The target was a bacterial protein containing a HicB-like antitoxin domain, and the sequence used may cover only one domain of it.

Target sequence: MRYAIVIEPVNEPGFPPGYFYAHIPVLDLTTPGEGIEGAKAAAQDLTRLWVEEKRARGEQVPREADRSARSARS

Starting minibinder, 77 residues: SPEEEFERRVERAARELERAIREGERAGRPVTFRFRTRRGRRERVVPVPPAKISPPPGRRFLSPEEYIPLVRRALRQ

The predicted pose of the binder on its target:
Amino acid sequence: MRYAIVIEPVNEPGFPPGYFYAHIPVLDLTTPGEGIEGAKAAAQDLTRLWVEEKRARGEQVPREADRSARSARS
Amino acid sequence: SPEEEFERRVERAARELERAIREGERAGRPVTFRFRTRRGRRERVVPVPPAKISPPPGRRFLSPEEYIPLVRRALRQ
Repeated sequence: MRYAIVIEPVNEPGFPPGYFYAHIPVLDLTTPGEGIEGAKAAAQDLTRLWVEEKRARGEQVPREADRSARSARS
Repeated sequence: SPEEEFERRVERAARELERAIREGERAGRPVTFRFRTRRGRRERVVPVPPAKISPPPGRRFLSPEEYIPLVRRALRQ
């Protein structure tokens, strides 16, 4: 299961440099990480954790819209 | 037993995560939390957003209440 991740620098005054937001638009989730790769890795881990919790609670998990209605991508 | 030791490790990690979240909220900077799942193949890192930083418009951070159950489940994997 894969989701698109959008990376954006954190530009808050007084915030340490070198951090980025990682956005997962399909899930409406955002998490910061150190560096581009750190933010990307954090988003991937967060996504996996979030999806696992949703499934454990019997809740629906949105699919990435850029693929067919069937789960063709992994 | 090995299972009982693992459960104690899970509980300790959950308490450490709660402490890290609260520390990040008070300090106003990200707190990195590292943990290893039960299967042990990778160490995971979950940076906790500081209270002083808002997500960009149209985005949201997970709350501490949402993070804790996620990590507890992952620790059992």

The site spanned the target's strands (Tyr21, Thr30, Thr31, Pro32), a neighbouring loop (Val10, Glu12, Phe15) and a helical face mixing hydrophobic and charged residues (Asp45, Leu46, Leu49, Glu52, Glu53). Structures and outcomes were computed rather than measured, with each substitution's effect inferred from the predicted interface. All substitutions were in the binder, and the starting sequence was the first running best.

## Design 1: Phe61→Asn

Phe61, in a binder loop, rested on target Tyr21 and Thr30. The model estimated that Phe61→Asn diminished binding. The binder could no longer be placed reliably, perhaps because a small polar amide could not replace the ring's hydrophobic surface.

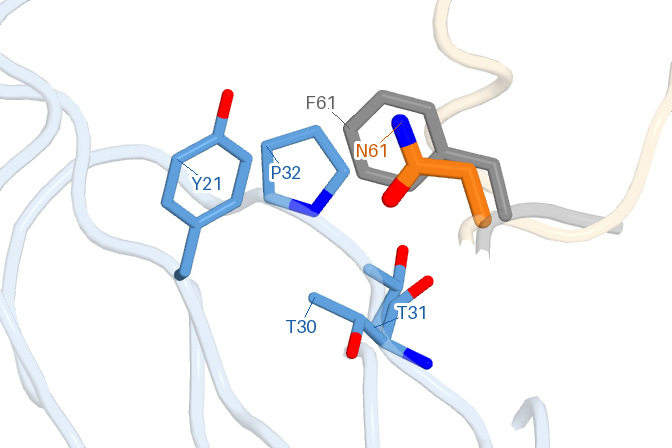
Phe61→Asn, with the old side chain gray, the new one orange, and target Tyr21, Thr30, Thr31 and Pro32 blue. In every panel, a dashed line is a polar contact in that particular model; the description keeps to bonds found in a majority of the models.

## Design 2: Arg59→Glu + Tyr67→Gln

Loop residue Arg59 lay against target His23, while Tyr67, in the binder's second helix, grazed target Thr31 and Leu46. With both replaced, predicted affinity fell. No dependable binding arrangement emerged, and the charge reversal could not be separated from the loss of the ring.

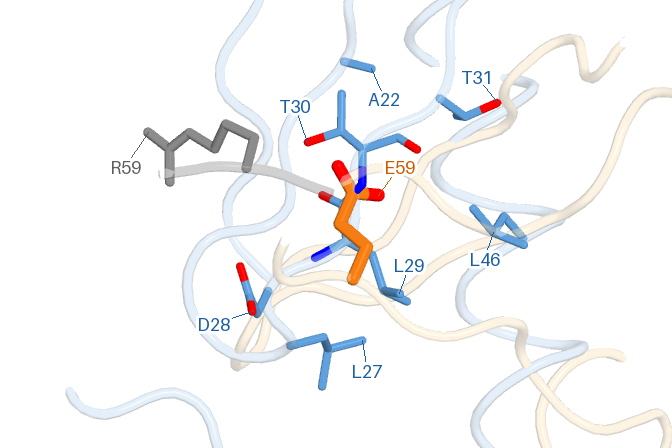
Arg59→Glu, overlaid on the earlier pose, near target Asp28, Leu29 and Thr30.

## Design 3: Ile53→Met + Pro69→Ser

Loop residue Ile53 touched target Val10, Glu12, Phe15 and Tyr21, and Pro69, in the second helix, brushed target Glu53. As a result of the pair, predicted affinity increased, and this became the running best.

Met53 traded target Glu12 for Pro32, while Ser69 made no lasting contact. Binder Phe35 reached target Leu49 and binder Val45 gained a backbone hydrogen bond to target Asp45, though some packing elsewhere was lost. Flexible methionine may have suited the hydrophobic patch, but neither substitution was tested alone.

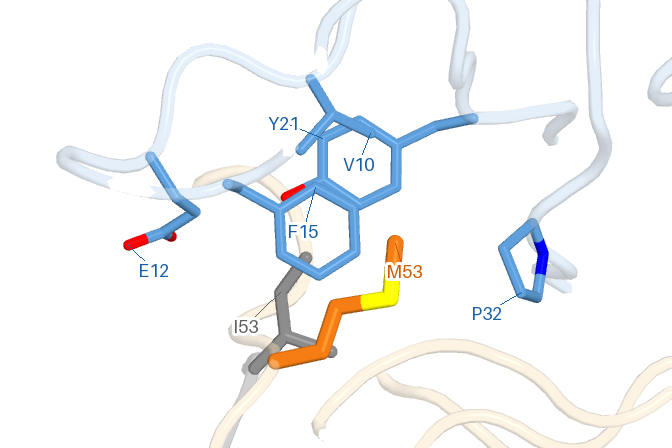
Ile53→Met among target Val10, Phe15, Tyr21 and Pro32.

## Design 4: Leu70→Phe

Leu70, in the second helix, sat against target Leu49 and Glu53. The model estimated that Leu70→Phe weakened binding. The ring also reached target Trp50, but the new contacts of binder Phe35 and Val45 disappeared, suggesting that its bulk shifted the binder.

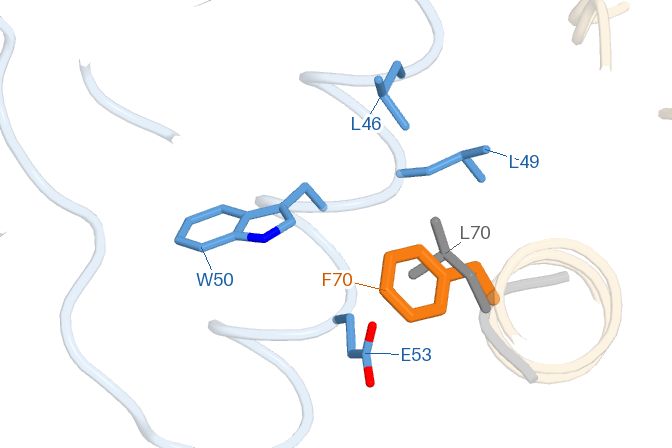
Leu70→Phe beside target Leu49, Trp50 and Glu53.

## Design 5: Met53→Gln + Leu62→His

Met53 covered target Val10, Phe15, Tyr21 and Pro32, and loop residue Leu62 met target Leu29 and Leu46. With these substitutions, predicted affinity fell sharply. The binder's position became uncertain, plausibly because polar groups now faced two hydrophobic patches, though either could have dominated.

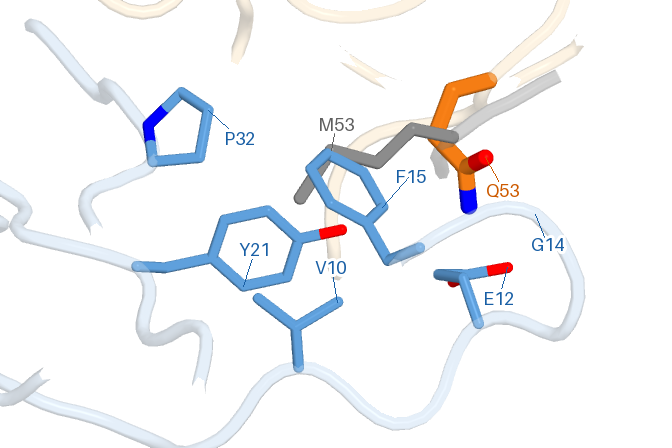
Met53→Gln near target Val10, Phe15, Tyr21 and Pro32.

## Design 6: Phe61→Tyr

Phe61 now lay across target Tyr21, Thr30, Thr31 and Pro32. As a result of Phe61→Tyr, computed affinity decreased greatly. The contacts were unchanged and did not explain this, although burying a hydroxyl without a partner is one possibility.

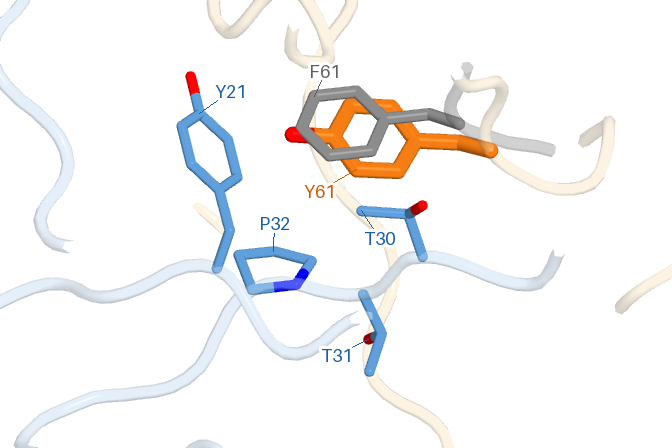
Phe61→Tyr against target Tyr21, Thr30, Thr31 and Pro32.

## Design 7: Phe35→Trp

Phe35, on the binder's first strand, touched target Leu49. The model estimated that Phe35→Trp diminished binding. Tryptophan kept that contact without finding another partner, and mixed changes elsewhere left the cause unclear.

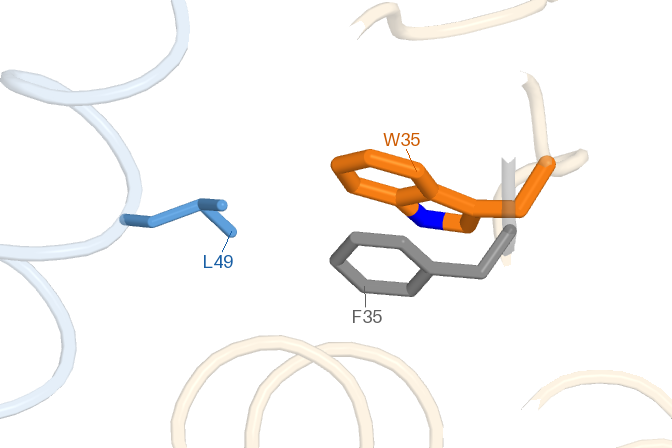
Phe35→Trp beside target Leu49.

## Design 8: Arg44→Gln

Arg44, on the second strand, formed a salt bridge with target Glu52. With glutamine there, predicted affinity fell. Gln44 only skimmed target Asp45, Arg48 and Leu49, so arginine's reach and charge probably suited this largely acidic stretch better.

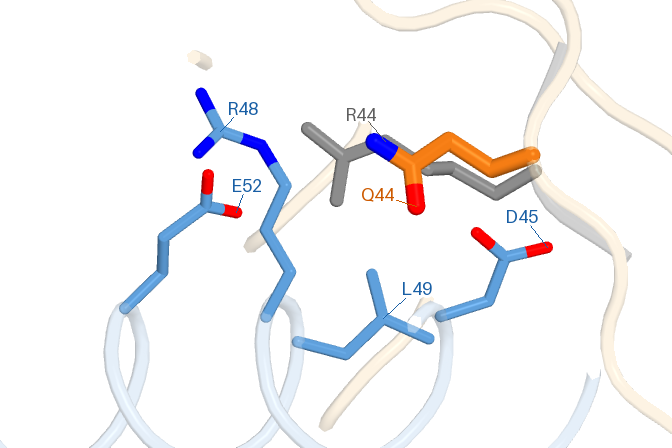
Arg44→Gln near target Asp45, Arg48, Leu49 and Glu52.

## Design 9: Pro47→Thr

Pro47, also on the second strand, leaned on target Ala42. As a result of Pro47→Thr, predicted affinity increased greatly, and the design became the running best.

Thr47 made a backbone hydrogen bond to target Thr31 and settled against target Pro32, while binder Val45 added packing against target Asp45. Proline lacks a backbone NH and fits strands poorly, so replacing it likely helped this strand pair with the target's.

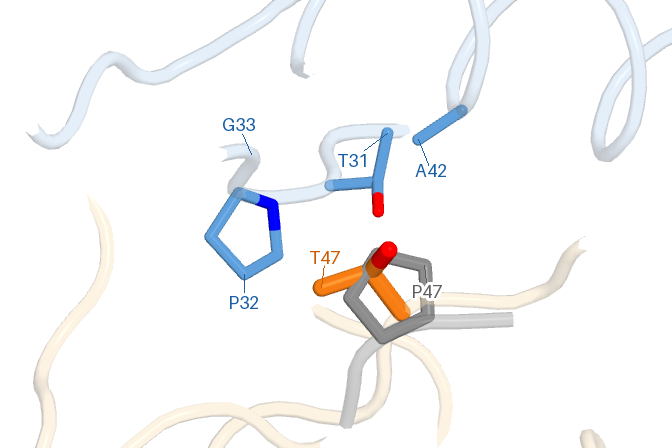
Pro47→Thr beside target Thr31, Pro32 and Ala42.

## Design 10: Ser54→Pro

Loop residue Ser54 made a backbone hydrogen bond to target Tyr21. The model estimated that Ser54→Pro boosted binding, and it was carried into the running best.

Pro54 kept that bond and added contact with target Glu12. Binder Pro56 reached target Thr30 and binder Tyr67 hydrogen-bonded to target Thr31, although binder Arg60 lost its backbone bond to target Thr30. Proline may have stiffened the loop in a useful shape.

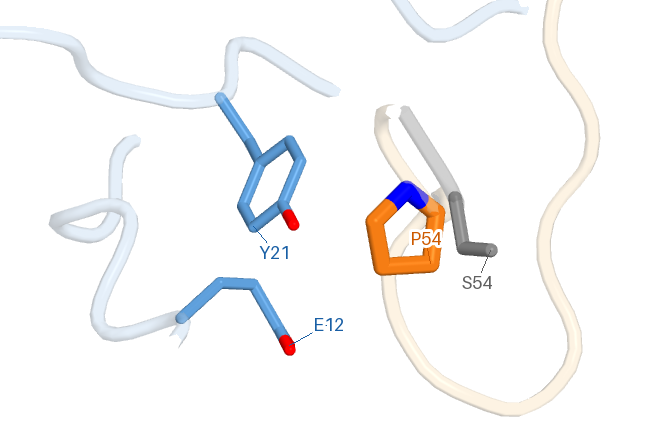
Ser54→Pro near target Glu12 and Tyr21.

## Design 11: Arg29→Lys + Pro56→Ile

In the binder's loops, Arg29 touched target Pro16, and Pro56 touched target Tyr21 and Thr30. With both replaced, predicted affinity fell steeply. Lys29 only grazed target Pro16 and Tyr19, and Ile56 lost target Thr30. A looser loop was plausible, but the two effects were not separated.

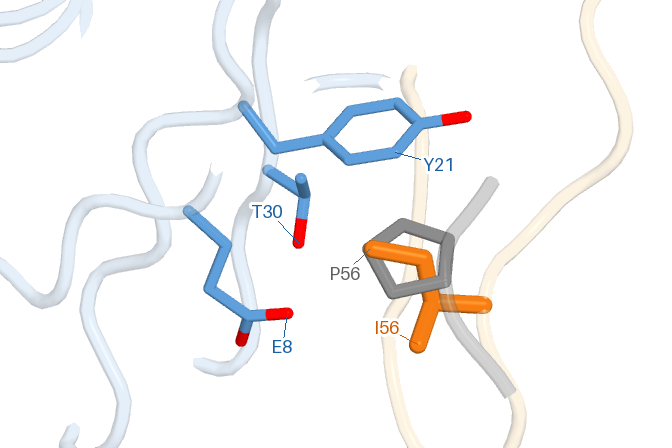
Pro56→Ile near target Glu8, Tyr21 and Thr30.

## Design 12: Arg73→Leu

Arg73, in the second helix, lay along target Glu53 and Ala56. As a result of Arg73→Leu, modelled affinity decreased. Leucine kept both contacts, hinting that positive charge mattered near the glutamate, though contacts elsewhere also slipped, including binder Tyr67's hydrogen bond.

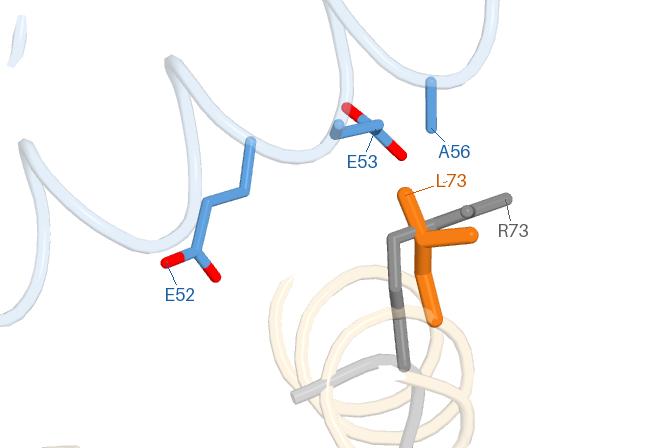
Arg73→Leu beside target Glu52, Glu53 and Ala56.

## Design 13: Arg73→Met

The same arginine, against target Glu53 and Ala56, was changed to methionine. The model estimated that this diminished binding. Met73 kept both partners and reached target Arg57, while binder Tyr67 again lost its bond. Length apparently could not replace charge.

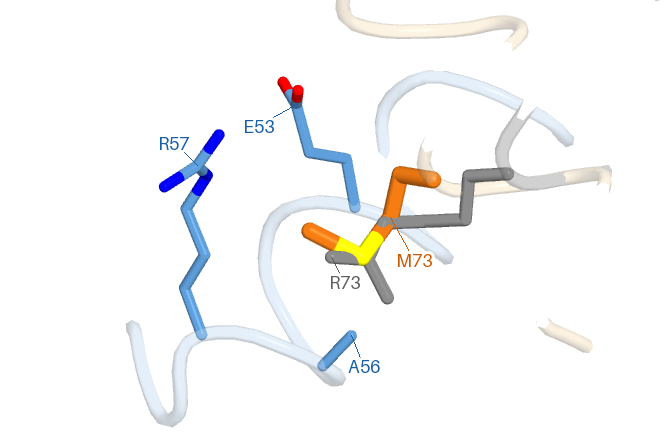
Arg73→Met beside target Glu53, Ala56 and Arg57.

## Design 14: Pro54→Glu + Arg73→Met

Pro54 touched target Glu12 and bonded to target Tyr21, while Arg73 met target Glu53 and Ala56. With this pair, predicted affinity fell. Glu54 kept only the backbone bond, and Met73 only target Glu53. Since Arg73→Met was unfavorable alone, the glutamate's share remained uncertain.

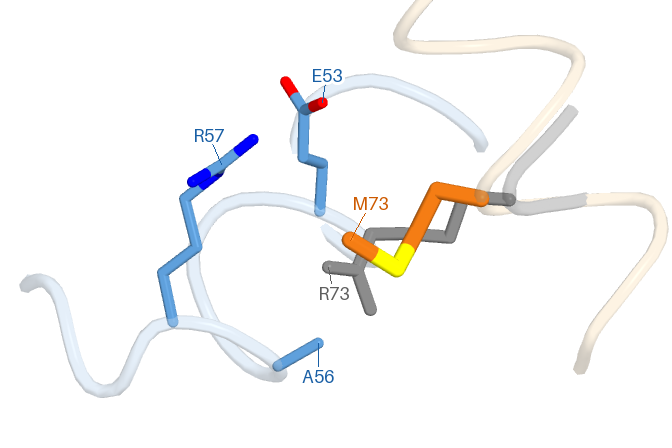
Arg73→Met in the paired substitution, near target Glu53, Ala56 and Arg57.

## Design 15: Leu70→Arg

Leu70 still rested on target Leu49 and Glu53. As a result of Leu70→Arg, predicted affinity decreased sharply. Arginine kept both neighbours, but binder Phe35 lost target Leu49, as with Leu70→Phe. The position seemed intolerant of larger side chains, and charge beside a leucine may have added to the cost.

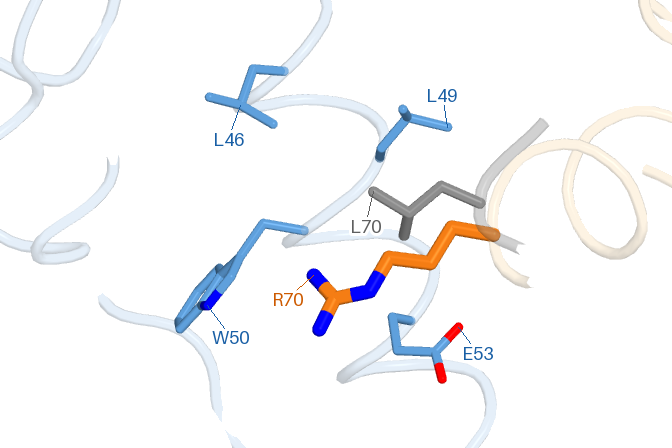
Leu70→Arg among target Leu46, Leu49, Trp50 and Glu53.

## Design 16: Phe61→His

Phe61 spanned target Tyr21, Thr30, Thr31 and Pro32. The model estimated that Phe61→His greatly diminished binding. Histidine retained only target Thr30, probably being too small and polar to cover the patch.

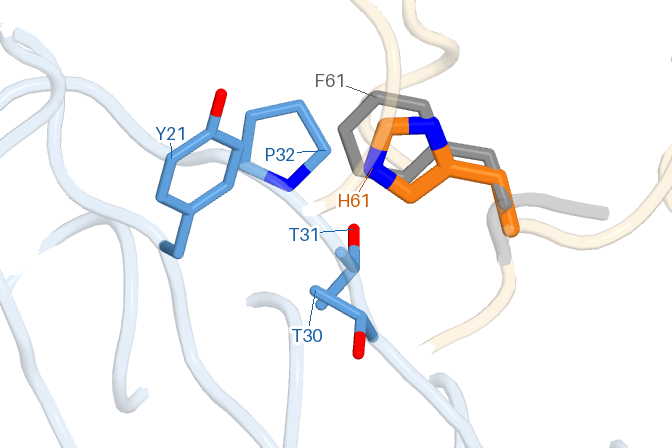
Phe61→His near target Tyr21, Thr30, Thr31 and Pro32.

## Design 17: Pro49→Ala

Loop residue Pro49 sat against target Pro32. With alanine there, predicted affinity fell. That contact survived, but binder Pro56 lost target Thr30 and binder Tyr67 lost its hydrogen bond, suggesting that proline helped position the loop.

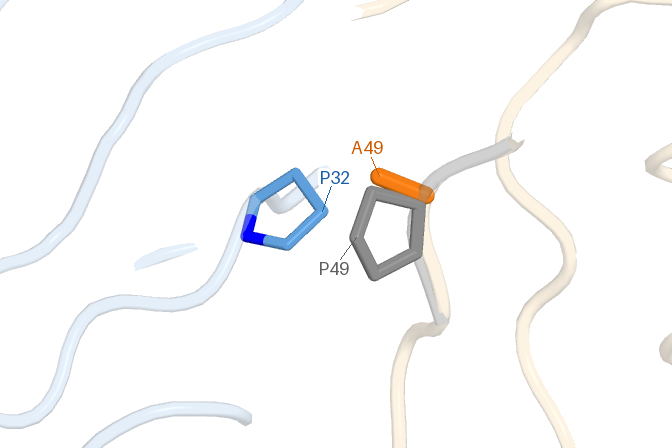
Pro49→Ala beside target Pro32.

## Design 18: Pro56→Trp

Pro56 touched target Tyr21 and Thr30. As a result of Pro56→Trp, computed affinity decreased greatly. Tryptophan kept target Tyr21 and reached target Glu8 but, like isoleucine, lost target Thr30. A compact, rigid residue probably fitted better.

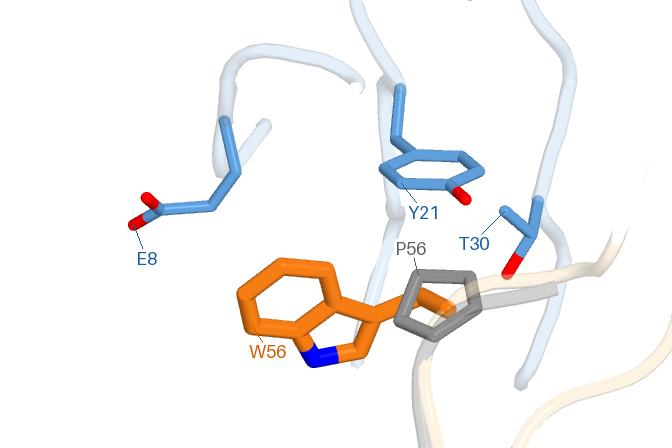
Pro56→Trp near target Glu8, Tyr21 and Thr30.

## Design 19: Glu43→Tyr + Arg44→Asn

Loop residue Glu43 grazed target Asp45, while Arg44 now lay against that aspartate, close to the like charge of target Arg48. The model estimated that the pair diminished binding. Both new side chains made only glancing contact. Losing arginine was a plausible cause, given Arg44→Gln, but tyrosine's part was unknown.

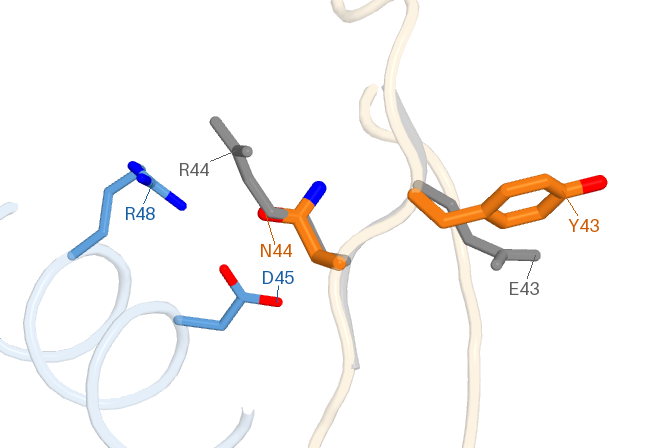
Glu43→Tyr + Arg44→Asn near target Asp45 and Arg48.

## The overall best and what the target favored

Design 10 was the overall best, carrying Pro47→Thr + Ile53→Met + Ser54→Pro + Pro69→Ser. Its interface was confidently modelled, and its predicted binding far exceeded that of the start.

Final sequence: SPEEEFERRVERAARELERAIREGERAGRPVTFRFRTRRGRRERVVTVPPAKMPPPPGRRFLSPEEYISLVRRALRQ

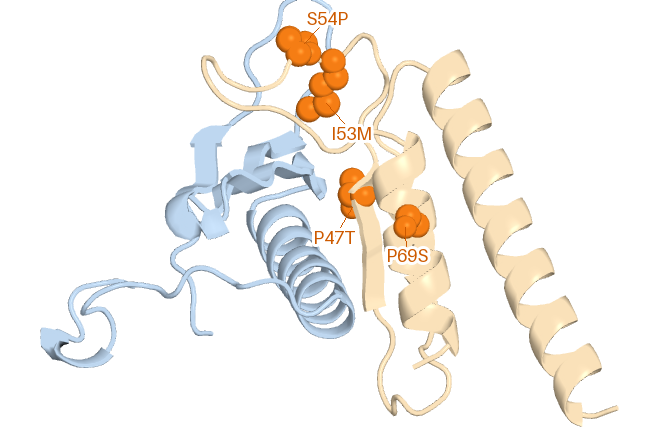
The final complex, with the target pale blue, the binder pale orange and side chains that differ from the start as orange spheres.

The predictions favored hydrophobic cover for the target's strands and neighbouring loop, supplied by binder Phe61 and Met53, with binder Leu62 against target Leu46. Even tyrosine was a poor substitute for Phe61. They also favored a residue at binder position 47 able to form a backbone bond to target Thr31, as threonine did, and prolines at loop positions 49, 54 and 56.

Along the target's helical face, they favored binder Phe35 and Leu70 against target Leu49, with arginines at binder positions 44 and 73 near the acidic residues. The binder changes to avoid were polar groups at 61, extra bulk at 35, 56 or 70, removal of either arginine, and proline in the strand at 47.